# Editing a minibinder against a type II secretion system protein

The target is a type II secretion system protein from Campylobacterota.

Target sequence: MHLELTPEALLTQLGYSVTEQTLNQIKRIIENTEGLEKFLPHIPSFSDALAVEKGYLAMSNSEDYLKIKCDADINADNLAAFTELVSRWADKYKLALKKVDNKNTYYIIGLK

Starting binder: QQYLMQIRVLDDADAEAIKRLARQLVEAYAAELARKGKTSFTLTLDDGGRTYRVEVTIRNEDNDDD

Predicted complex (target, then binder):
């Protein structure tokens, strides 16, 4: 059985409304992120794991990437766990990450 | 106005159907809740004679990282 993931389905899994703006945004991200389709089936699980530590997946408004970030009010224990969680998932799923300077934010810039 | 609705089912269950139900119930209010920046709350949902607890977090992601 193969899963077909549409831009609409991905937006819903991430937690966005499906609009012309969000569709255009996610399509650019998919086009700009080599290998992202390999990670798409894992997004629900990753989002659930992130939520425990006050983290989430979002579309960046600055670059055509998905980003992993945490809430601004995250406490130190959750921040440590968030940081470790991001590292663990990146190693497991071969995520290429770029950390945003002075923020607890990582762009997913590719896979492999 | 762009918002992000993160939904996590707190009970040990196959979560995707329950997440869709929670989204349907909350979607009408999401834009208003997002104007506060971040709003988080828990719902209790009944489905198939079973009760599920669902955590919903709604974030205003308009202009984030811009």
């Amino acid at each position: 059985m193969h899963l077909e993931l549409t831009p609409e389905a991905l937006l819903t899994q991430l937690g966005y409304s499906v609009t012309e703006q969000t569709l255009n945004q996610i399509k650019r991200i998919i086009e700009n992120t080599e290998g992202l389709e390999k990670f798409l089936p894992h997004i629900p699980s990753f989002s659930d794991a992130l939520a425990v530590e006050k983290g989430y997946l979002a579309m960046s408004n600055s670059e055509d990437y998905l980003k992993i970030k945490c809430d601004a009010d995250i406490n130190a224990d959750n921040l440590a766990a968030f940081t470790e969680l991001v590292s663990r998932w990146a190693d497991k799923y071969k995520l290429a990450l770029k950390k945003v300077d002075n923020k607890n934010t990582y762009y997913i810039i590719g896979l492999k | 106005q762009q918002y992000l609705m993160q939904i996590r089912v707190l009970d040990d269950a196959d979560a995707e159907a329950i997440k869709r139900l929670a989204r349907q119930l909350v979607e009408a209010y999401a834009a208003e809740l997002a104007r506060k920046g971040k709003t988080s709350f828990t719902l209790t949902l009944d489905d198939g004679g079973r009760t599920y607890r669902v955590e919903v977090t709604i974030r205003n992601e308009d202009n984030d990282d811009d």

All structures and outcomes here are computed predictions, and none has been measured.

## The binder's helix and chain ends

The first candidate makes four edits to the binder: Glu16Ala, Lys19Arg, Arg23Phe and Asp65Pro. In the helix, Lys19 forms a salt bridge with target Asp48, while Glu16 grazes target Pro44 and Arg23 grazes target Thr12, Gly15 and Tyr16. Asp65, in the tail, makes only glancing contacts. What these edits do to predicted binding is strengthen it, and the candidate becomes the reference, the design on which further edits are made. Arg19 keeps the salt bridge, and Phe23 lies against the patch that arginine only grazed, though no edit can be credited alone.

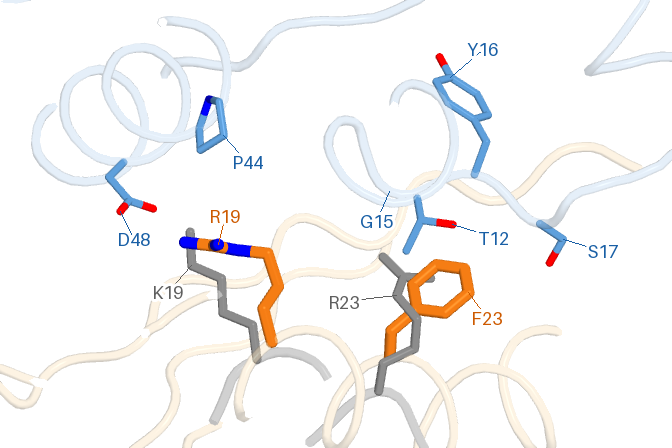
Arg23Phe and Lys19Arg near target Thr12, Gly15, Tyr16 and Asp48, with old side chains gray, new ones orange and target residues blue. These views use one predicted model apiece and draw its polar contacts as dashes; the description keeps to bonds found in a majority of the models.

Arg19Lys and Phe23Arg reverse two of those edits, at the bridge to target Asp48 and the patch around target Gly15. Relative to the reference, predicted binding is about the same, so the reference stands. Lys19 forms the bridge, and Arg23 hydrogen-bonds to the backbone of target Thr12. The earlier gain may therefore owe more to binder Ala16 or Pro65, although their contacts do not explain it.

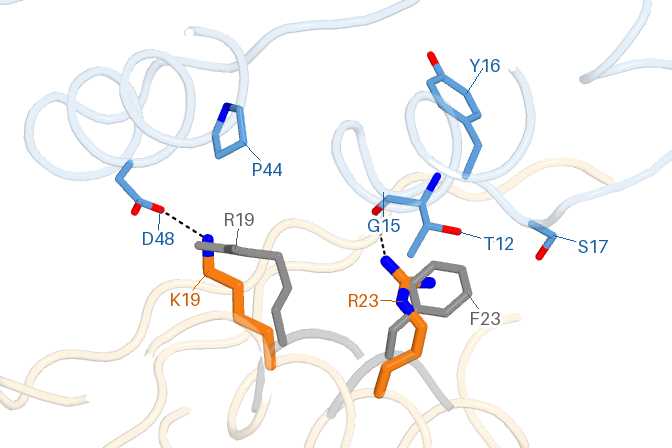
Phe23Arg and Arg19Lys near target Thr12, Gly15, Tyr16 and Asp48.

Next come Arg8Lys and Asp66Tyr. Arg8, on the first strand, rests against target Asp48. The terminal Asp66 bonds through its backbone to target Ser60, Asn61, Ser62 and Tyr107, and pairs with target Lys103. The edits compromise predicted affinity and are dropped. Lys8 finds no lasting contact, while Tyr66 lies against target Val100 and Lys103 without the salt bridge. Either loss could be responsible.

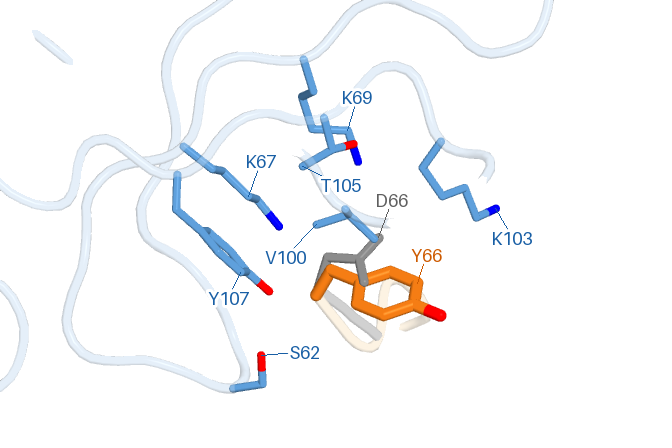
Asp66Tyr near target Val100, Lys103 and Tyr107.

Gln2Leu and Met5Ile alter the other end of the binder. Gln2 touches target Thr22 and hydrogen-bonds to target Gln25, while Met5 pairs backbone to backbone with target Gly15. Their effect on modelled binding is to strengthen it, and both enter the reference. Leu2 lies against target Tyr16 and Thr22, and Ile5 keeps the backbone bond. Leucine may suit its aromatic neighbour, and β-branched isoleucine may steady the strand.

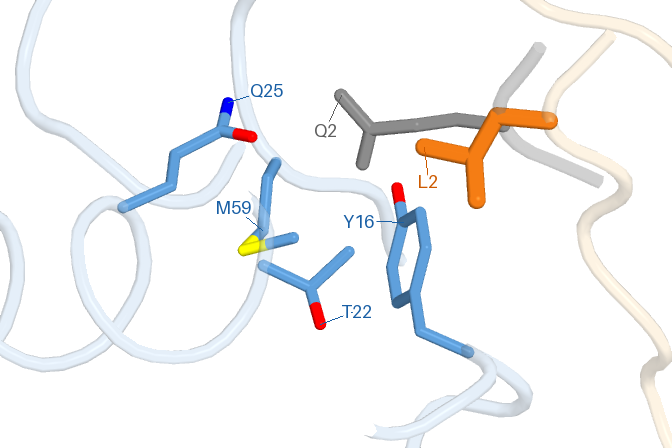
Gln2Leu near target Tyr16, Thr22 and Gln25.

## Polar contacts across the interface

Gln6Arg is combined with Phe23Arg. From the first strand, Gln6 hydrogen-bonds to the target backbone at Ser47 and Gly55, while Phe23 covers the patch around target Gly15. Against the reference, predicted binding deteriorates sharply, and neither edit is kept. Arg6 gives up those bonds for a salt bridge with target Asp48, and Arg23 bonds to the backbone of target Gly15. Since Arg23 was tolerated earlier, position 6 is the likelier cause: a new charge pair apparently cannot replace well-placed hydrogen bonds.

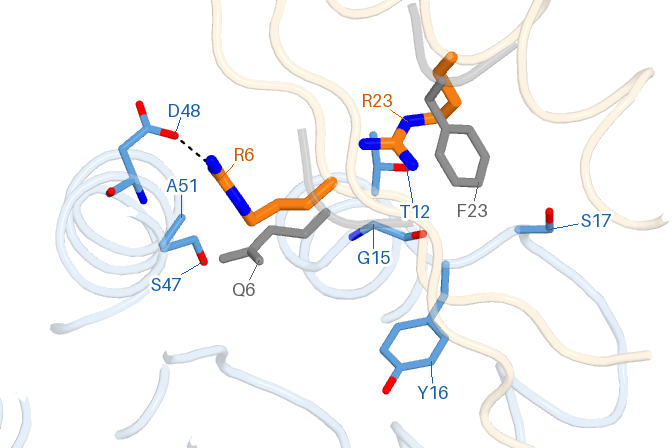
Gln6Arg and Phe23Arg near target Gly15, Ser47 and Asp48.

Arg8Gly removes a side chain that rests on target Asp48, and Glu61Leu replaces a loop residue that bonds to target Tyr56, Lys67 and Lys69. The pair lowers computed affinity and is set aside. Gly8 has no stable contact, and Leu61 touches target Tyr16 instead of its former side-chain partners. Glycine may also loosen the strand, but this candidate cannot separate the two effects.

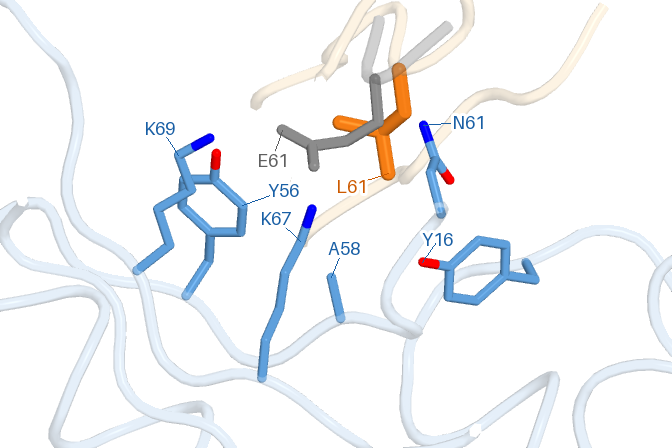
Glu61Leu near target Tyr16, Tyr56, Lys67 and Lys69.

The next candidate carries Leu2Tyr, Phe23Tyr, Glu27Leu and Asp66Glu. Leu2 and Phe23 both touch target Tyr16, Glu27 hydrogen-bonds from the helix to target Ser17, and Asp66 pairs with target Lys103. What the set does to predicted binding is weaken it greatly, so it is discarded. Tyr2 gains bonds to target Gln21 and Gln25, and Glu66 keeps the salt bridge. Tyr23 trades its packing for bonds to target Ser17, which Leu27 scarcely reaches. Binder Gln6 also loses its bonds to the target backbone, suggesting that the strand has shifted.

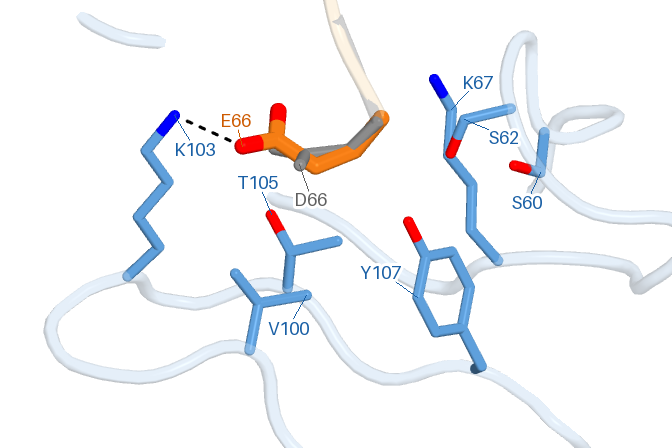
Asp66Glu near target Ser60, Val100, Lys103 and Tyr107.

## The first strand beside target Gly15

Leu4Asp and Ile7Tyr both fall on the first strand. Leu4 sits among target Gly15, Tyr16, Tyr56 and Ala58, whereas Ile7 only brushes target Asp48. Compared with the reference, modelled binding deteriorates severely, and the edits are dropped. Tyr7 remains peripheral, but Asp4 retains only target Tyr56. The probable cost is that of placing a carboxylate, which prefers water, in a largely nonpolar pocket.

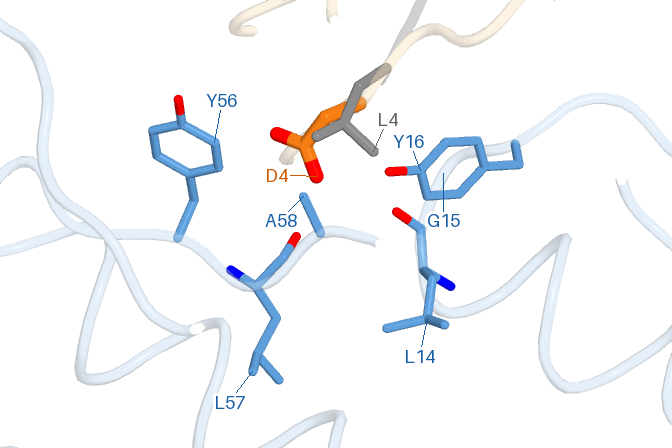
Leu4Asp near target Gly15, Tyr16, Tyr56 and Ala58.

Leu4Tyr changes the same pocket residue, together with Ile5Ser, Arg8Val and Phe23Asn. Ile5 and Phe23 both meet target Gly15, and Arg8 meets target Asp48. These edits heavily compromise predicted affinity, and none is retained. Ser5 keeps the backbone bond, but Tyr4 loses target Gly15, and Val8 and Asn23 hardly reach the target. Packing lost at several sites plausibly adds up.

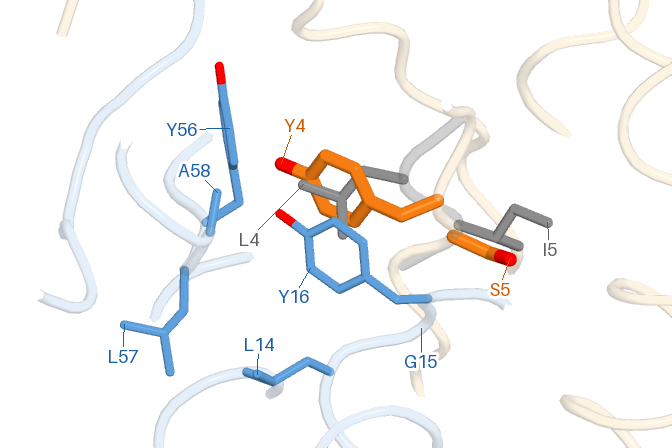
Leu4Tyr and Ile5Ser near target Gly15, Tyr16, Tyr56 and Ala58.

Leu4Phe again replaces the pocket leucine, this time with Arg20Lys at a helix position that has no persistent target contact. Their expected effect on binding is to weaken it greatly, and the reference stands. Lys20 stays clear of the target. Phe4, like tyrosine, loses target Gly15, and binder Leu2 comes away from target Tyr16 and Thr22. Hydrophobicity alone seems insufficient here, as a rigid ring may not fit where leucine does.

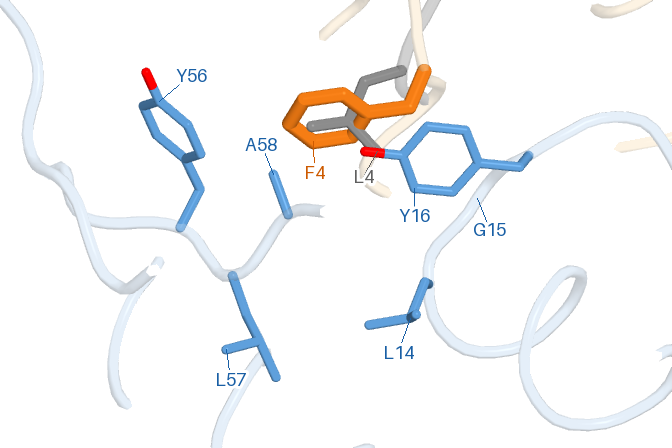
Leu4Phe near target Gly15, Tyr16, Tyr56 and Ala58.

Ile5Asn alters the residue whose backbone pairs with target Gly15, and Arg20Glu reverses a charge outside the interface. Relative to the reference, predicted binding falls steeply, and both are rejected. The binder cannot be placed on the target with confidence, so no contacts are available to explain the result. Asparagine's low preference for strands or the charge reversal might unsettle the fold.

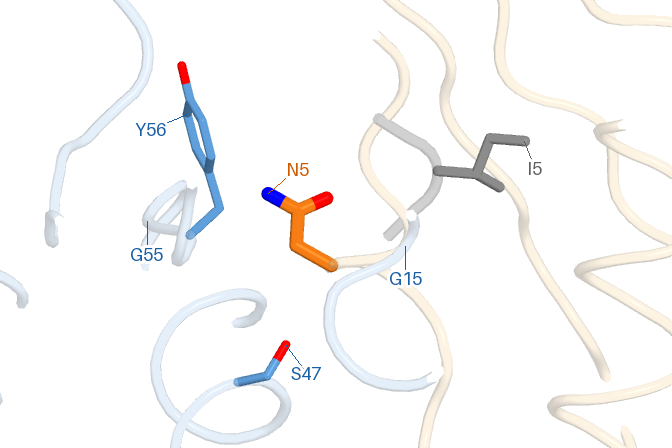
Ile5Asn, with the candidate laid onto the reference pose, near target Gly15, Ser47, Gly55 and Tyr56.

## The binder's loops and tail

Asp14Trp changes a loop residue with no regular target partner, while Asp66Asn neutralizes the side chain paired with target Lys103. The edits reduce predicted affinity and are not kept. Trp14 finds no partner either. Asn66 preserves the backbone bonds but offers target Lys103 a hydrogen bond in place of the salt bridge. The missing charge may matter, although binder Gln6 also loses contacts.

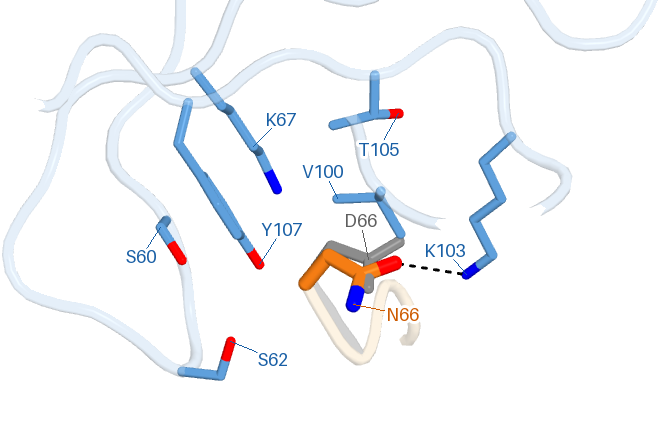
Asp66Asn near target Ser60, Ser62, Lys103 and Tyr107.

Asp12Pro and Glu61Val are also loop edits. Asp12 has no lasting target contact, while the Glu61 side chain bonds to target Tyr56, Lys67 and Lys69. What they do to computed binding is strengthen it, and this candidate becomes the reference. Pro12 stays off the target, and Val61 keeps only a backbone bond to target Asn61, so their own contacts do not explain the gain. Proline may stiffen its loop, and the glutamate may be dispensable because binder Asp64 engages the same partners.

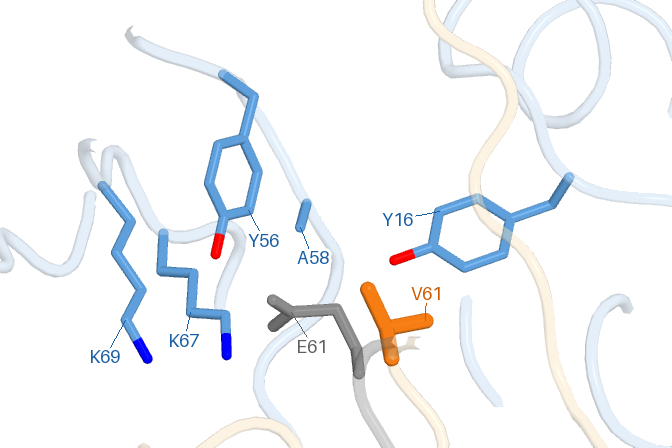
Glu61Val near target Tyr56, Lys67 and Lys69.

Phe23His comes with Asp64Tyr. Phe23 covers target Thr12, Gly15 and Tyr16, while Asp64 hydrogen-bonds to target Tyr56 and forms salt bridges with target Lys67 and Lys69. Against the new reference, predicted binding deteriorates sharply, and both are dropped. His23 bonds to the target backbone at Gly15 and Tyr16, while Tyr64 keeps only its backbone bond to target Asn61. With binder Glu61 already gone, losing this acid beside the lysines is probably costly.

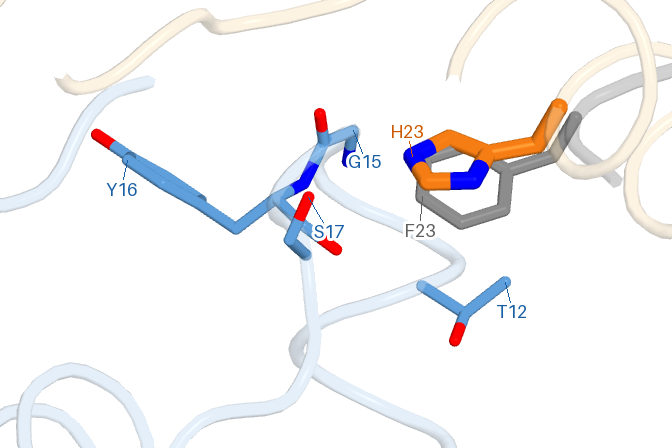
Phe23His near target Thr12, Gly15, Tyr16 and Ser17.

## The surface around target Tyr56

Gln6Val and Arg8Asn shorten two strand residues. Gln6 bonds to target Ser47 and Gly55 and touches target Ala51 and Tyr56, while Arg8 now lies along target Asp48, Ala51 and Val52. The pair severely compromises modelled affinity and is discarded. Val6 merely brushes target Leu14 and Tyr56, and Asn8 retains only target Ala51. Valine's side chain cannot hydrogen-bond, and both replacements probably lack the necessary reach.

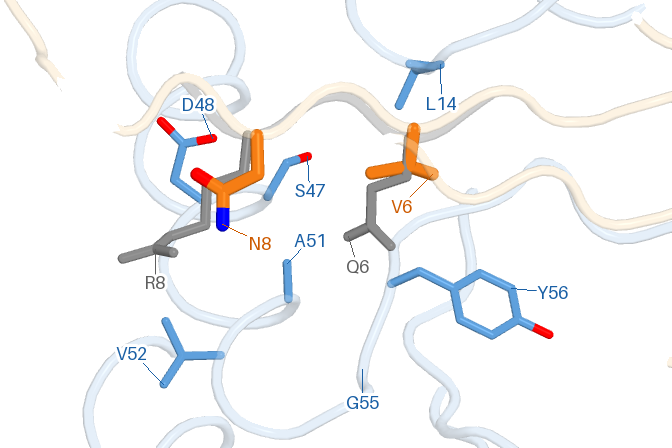
Gln6Val and Arg8Asn near target Ser47, Asp48, Ala51, Val52 and Gly55.

Another candidate combines Ile5Met, Gln6Asn, Phe23Arg and Arg35Ala. Ile5 and Phe23 meet target Gly15, Gln6 spans target Ser47 and Gly55, and Arg35, in the helix, has no settled contact. Their predicted effect on binding is to weaken it greatly, so none goes forward. Met5 keeps the backbone bond and Ala35 stays clear, while Arg23 and Asn6 bond to the target backbone at Thr12 and Leu14, respectively. Asparagine has glutamine's amide but is one methylene shorter, apparently too short for the original partners.

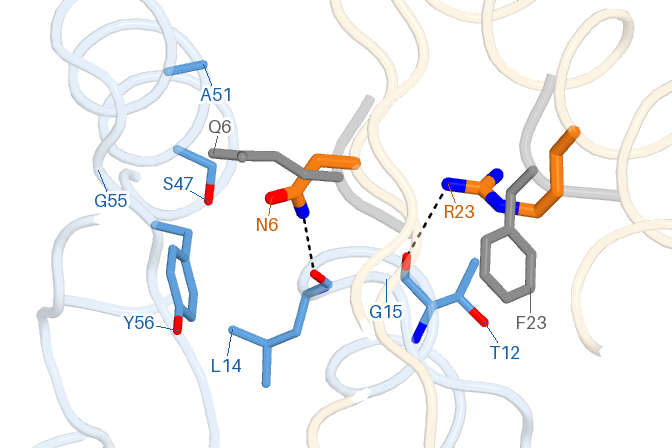
Gln6Asn and Phe23Arg near target Thr12, Leu14, Ser47 and Gly55.

Leu4Asn and Asp66Gln replace the leucine in the pocket by target Tyr56 and the acid paired with target Lys103. They lower expected affinity, and the reference is retained. Asn4 bonds to the backbone of target Leu14 but leaves target Tyr56 and Ala58. Gln66 hydrogen-bonds to target Tyr107 but has no salt bridge. The new polar contacts seem not to repay the lost packing and charge.

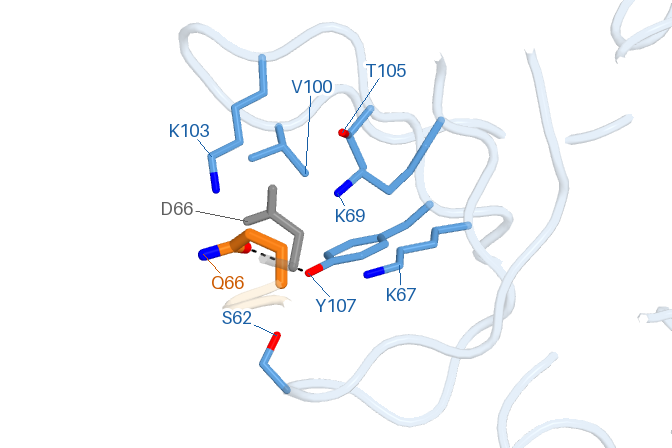
Asp66Gln near target Ser62, Lys103 and Tyr107.

Val61His and Asp64Val change two residues whose backbones bond to target Asn61; Asp64 also holds target Tyr56, Lys67 and Lys69. Relative to the reference, computed binding deteriorates greatly, and neither is adopted. His61 adds contacts with target Tyr16 and Met59, but Val64 loses the salt bridges and binder Asp66 loses backbone bonds. As with Asp64Tyr, removing the acid is a likely cause.

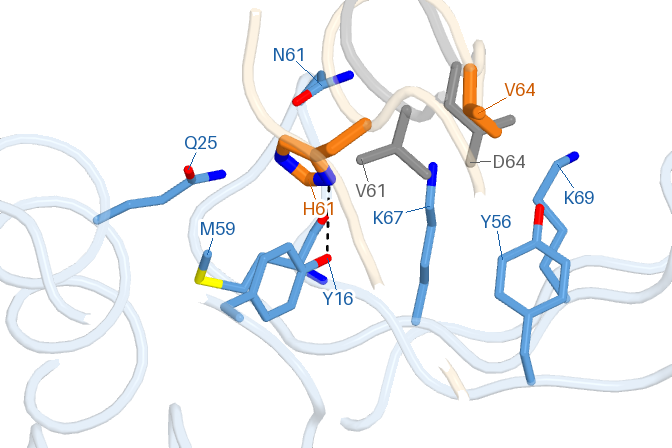
Asp64Val and Val61His near target Tyr16, Met59, Lys67 and Lys69.

Gln6Asn and Phe23Arg now appear on their own, replacing the amide bonded to target Ser47 and Gly55 and the ring over target Gly15. They sharply compromise predicted affinity and are dropped. Asn6 again bonds to the backbone of target Leu14, while Arg23 bonds to that of target Gly15 and Tyr16. Given the earlier tolerance of Arg23, the shorter side chain at position 6 is the more probable cause.

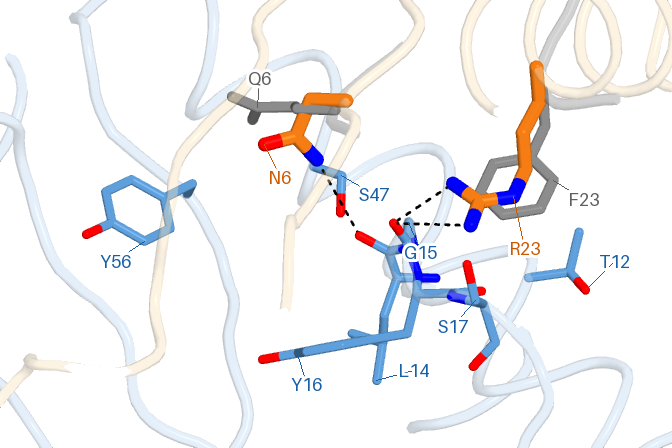
Phe23Arg and Gln6Asn near target Leu14, Gly15, Tyr16 and Ser47.

## The whole interface

The best design overall carries Gln2Leu, Met5Ile, Asp12Pro, Glu16Ala, Lys19Arg, Arg23Phe, Glu61Val and Asp65Pro. It is predicted to bind far better than the starting binder, and its interface is modelled with confidence.

Final binder: QLYLIQIRVLDPADAAAIRRLAFQLVEAYAAELARKGKTSFTLTLDDGGRTYRVEVTIRNVDNDPD

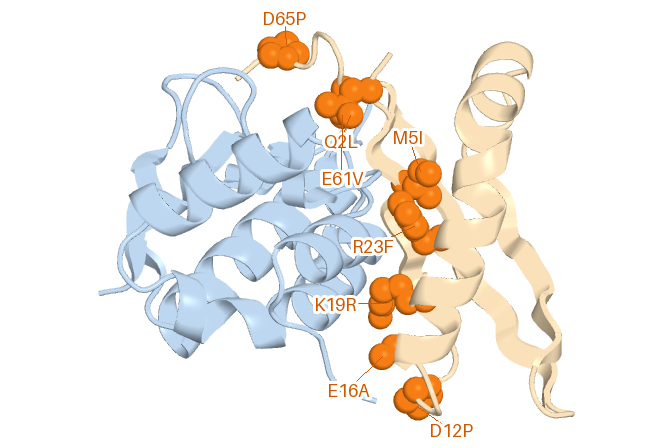
The final complex, with the target pale blue, the binder pale orange and side chains that differ from the start as orange spheres.

The predictions favor a binder strand that pairs with target Gly15 through the backbone of position 5, where a strand-forming isoleucine fits well. Position 4 is best served by leucine among target Gly15, Tyr16, Tyr56 and Ala58, as candidates with charged, polar or aromatic replacements all fare worse. Position 6 favors glutamine, whose amide reaches the target backbone at Ser47 and Gly55, over asparagine, valine or arginine. Position 8 favors a long arginine lying along the target helix at Asp48, Ala51 and Val52.

In the tail, the predictions favor aspartate at position 64, facing target Lys67 and Lys69, and at position 66, facing target Lys103. Position 61 can do without its charge. At the edges, binder Leu2 and Phe23 cover target Tyr16, binder Arg19 pairs with target Asp48, and binder Glu27 bonds to target Ser17, though Lys19 with Arg23 does about as well.

Because every candidate combines edits, these preferences are inferences. They argue against removing the tail's aspartate anchors, changing the size of the strand's closely fitted side chains, or giving up those contacts for new hydrogen bonds elsewhere.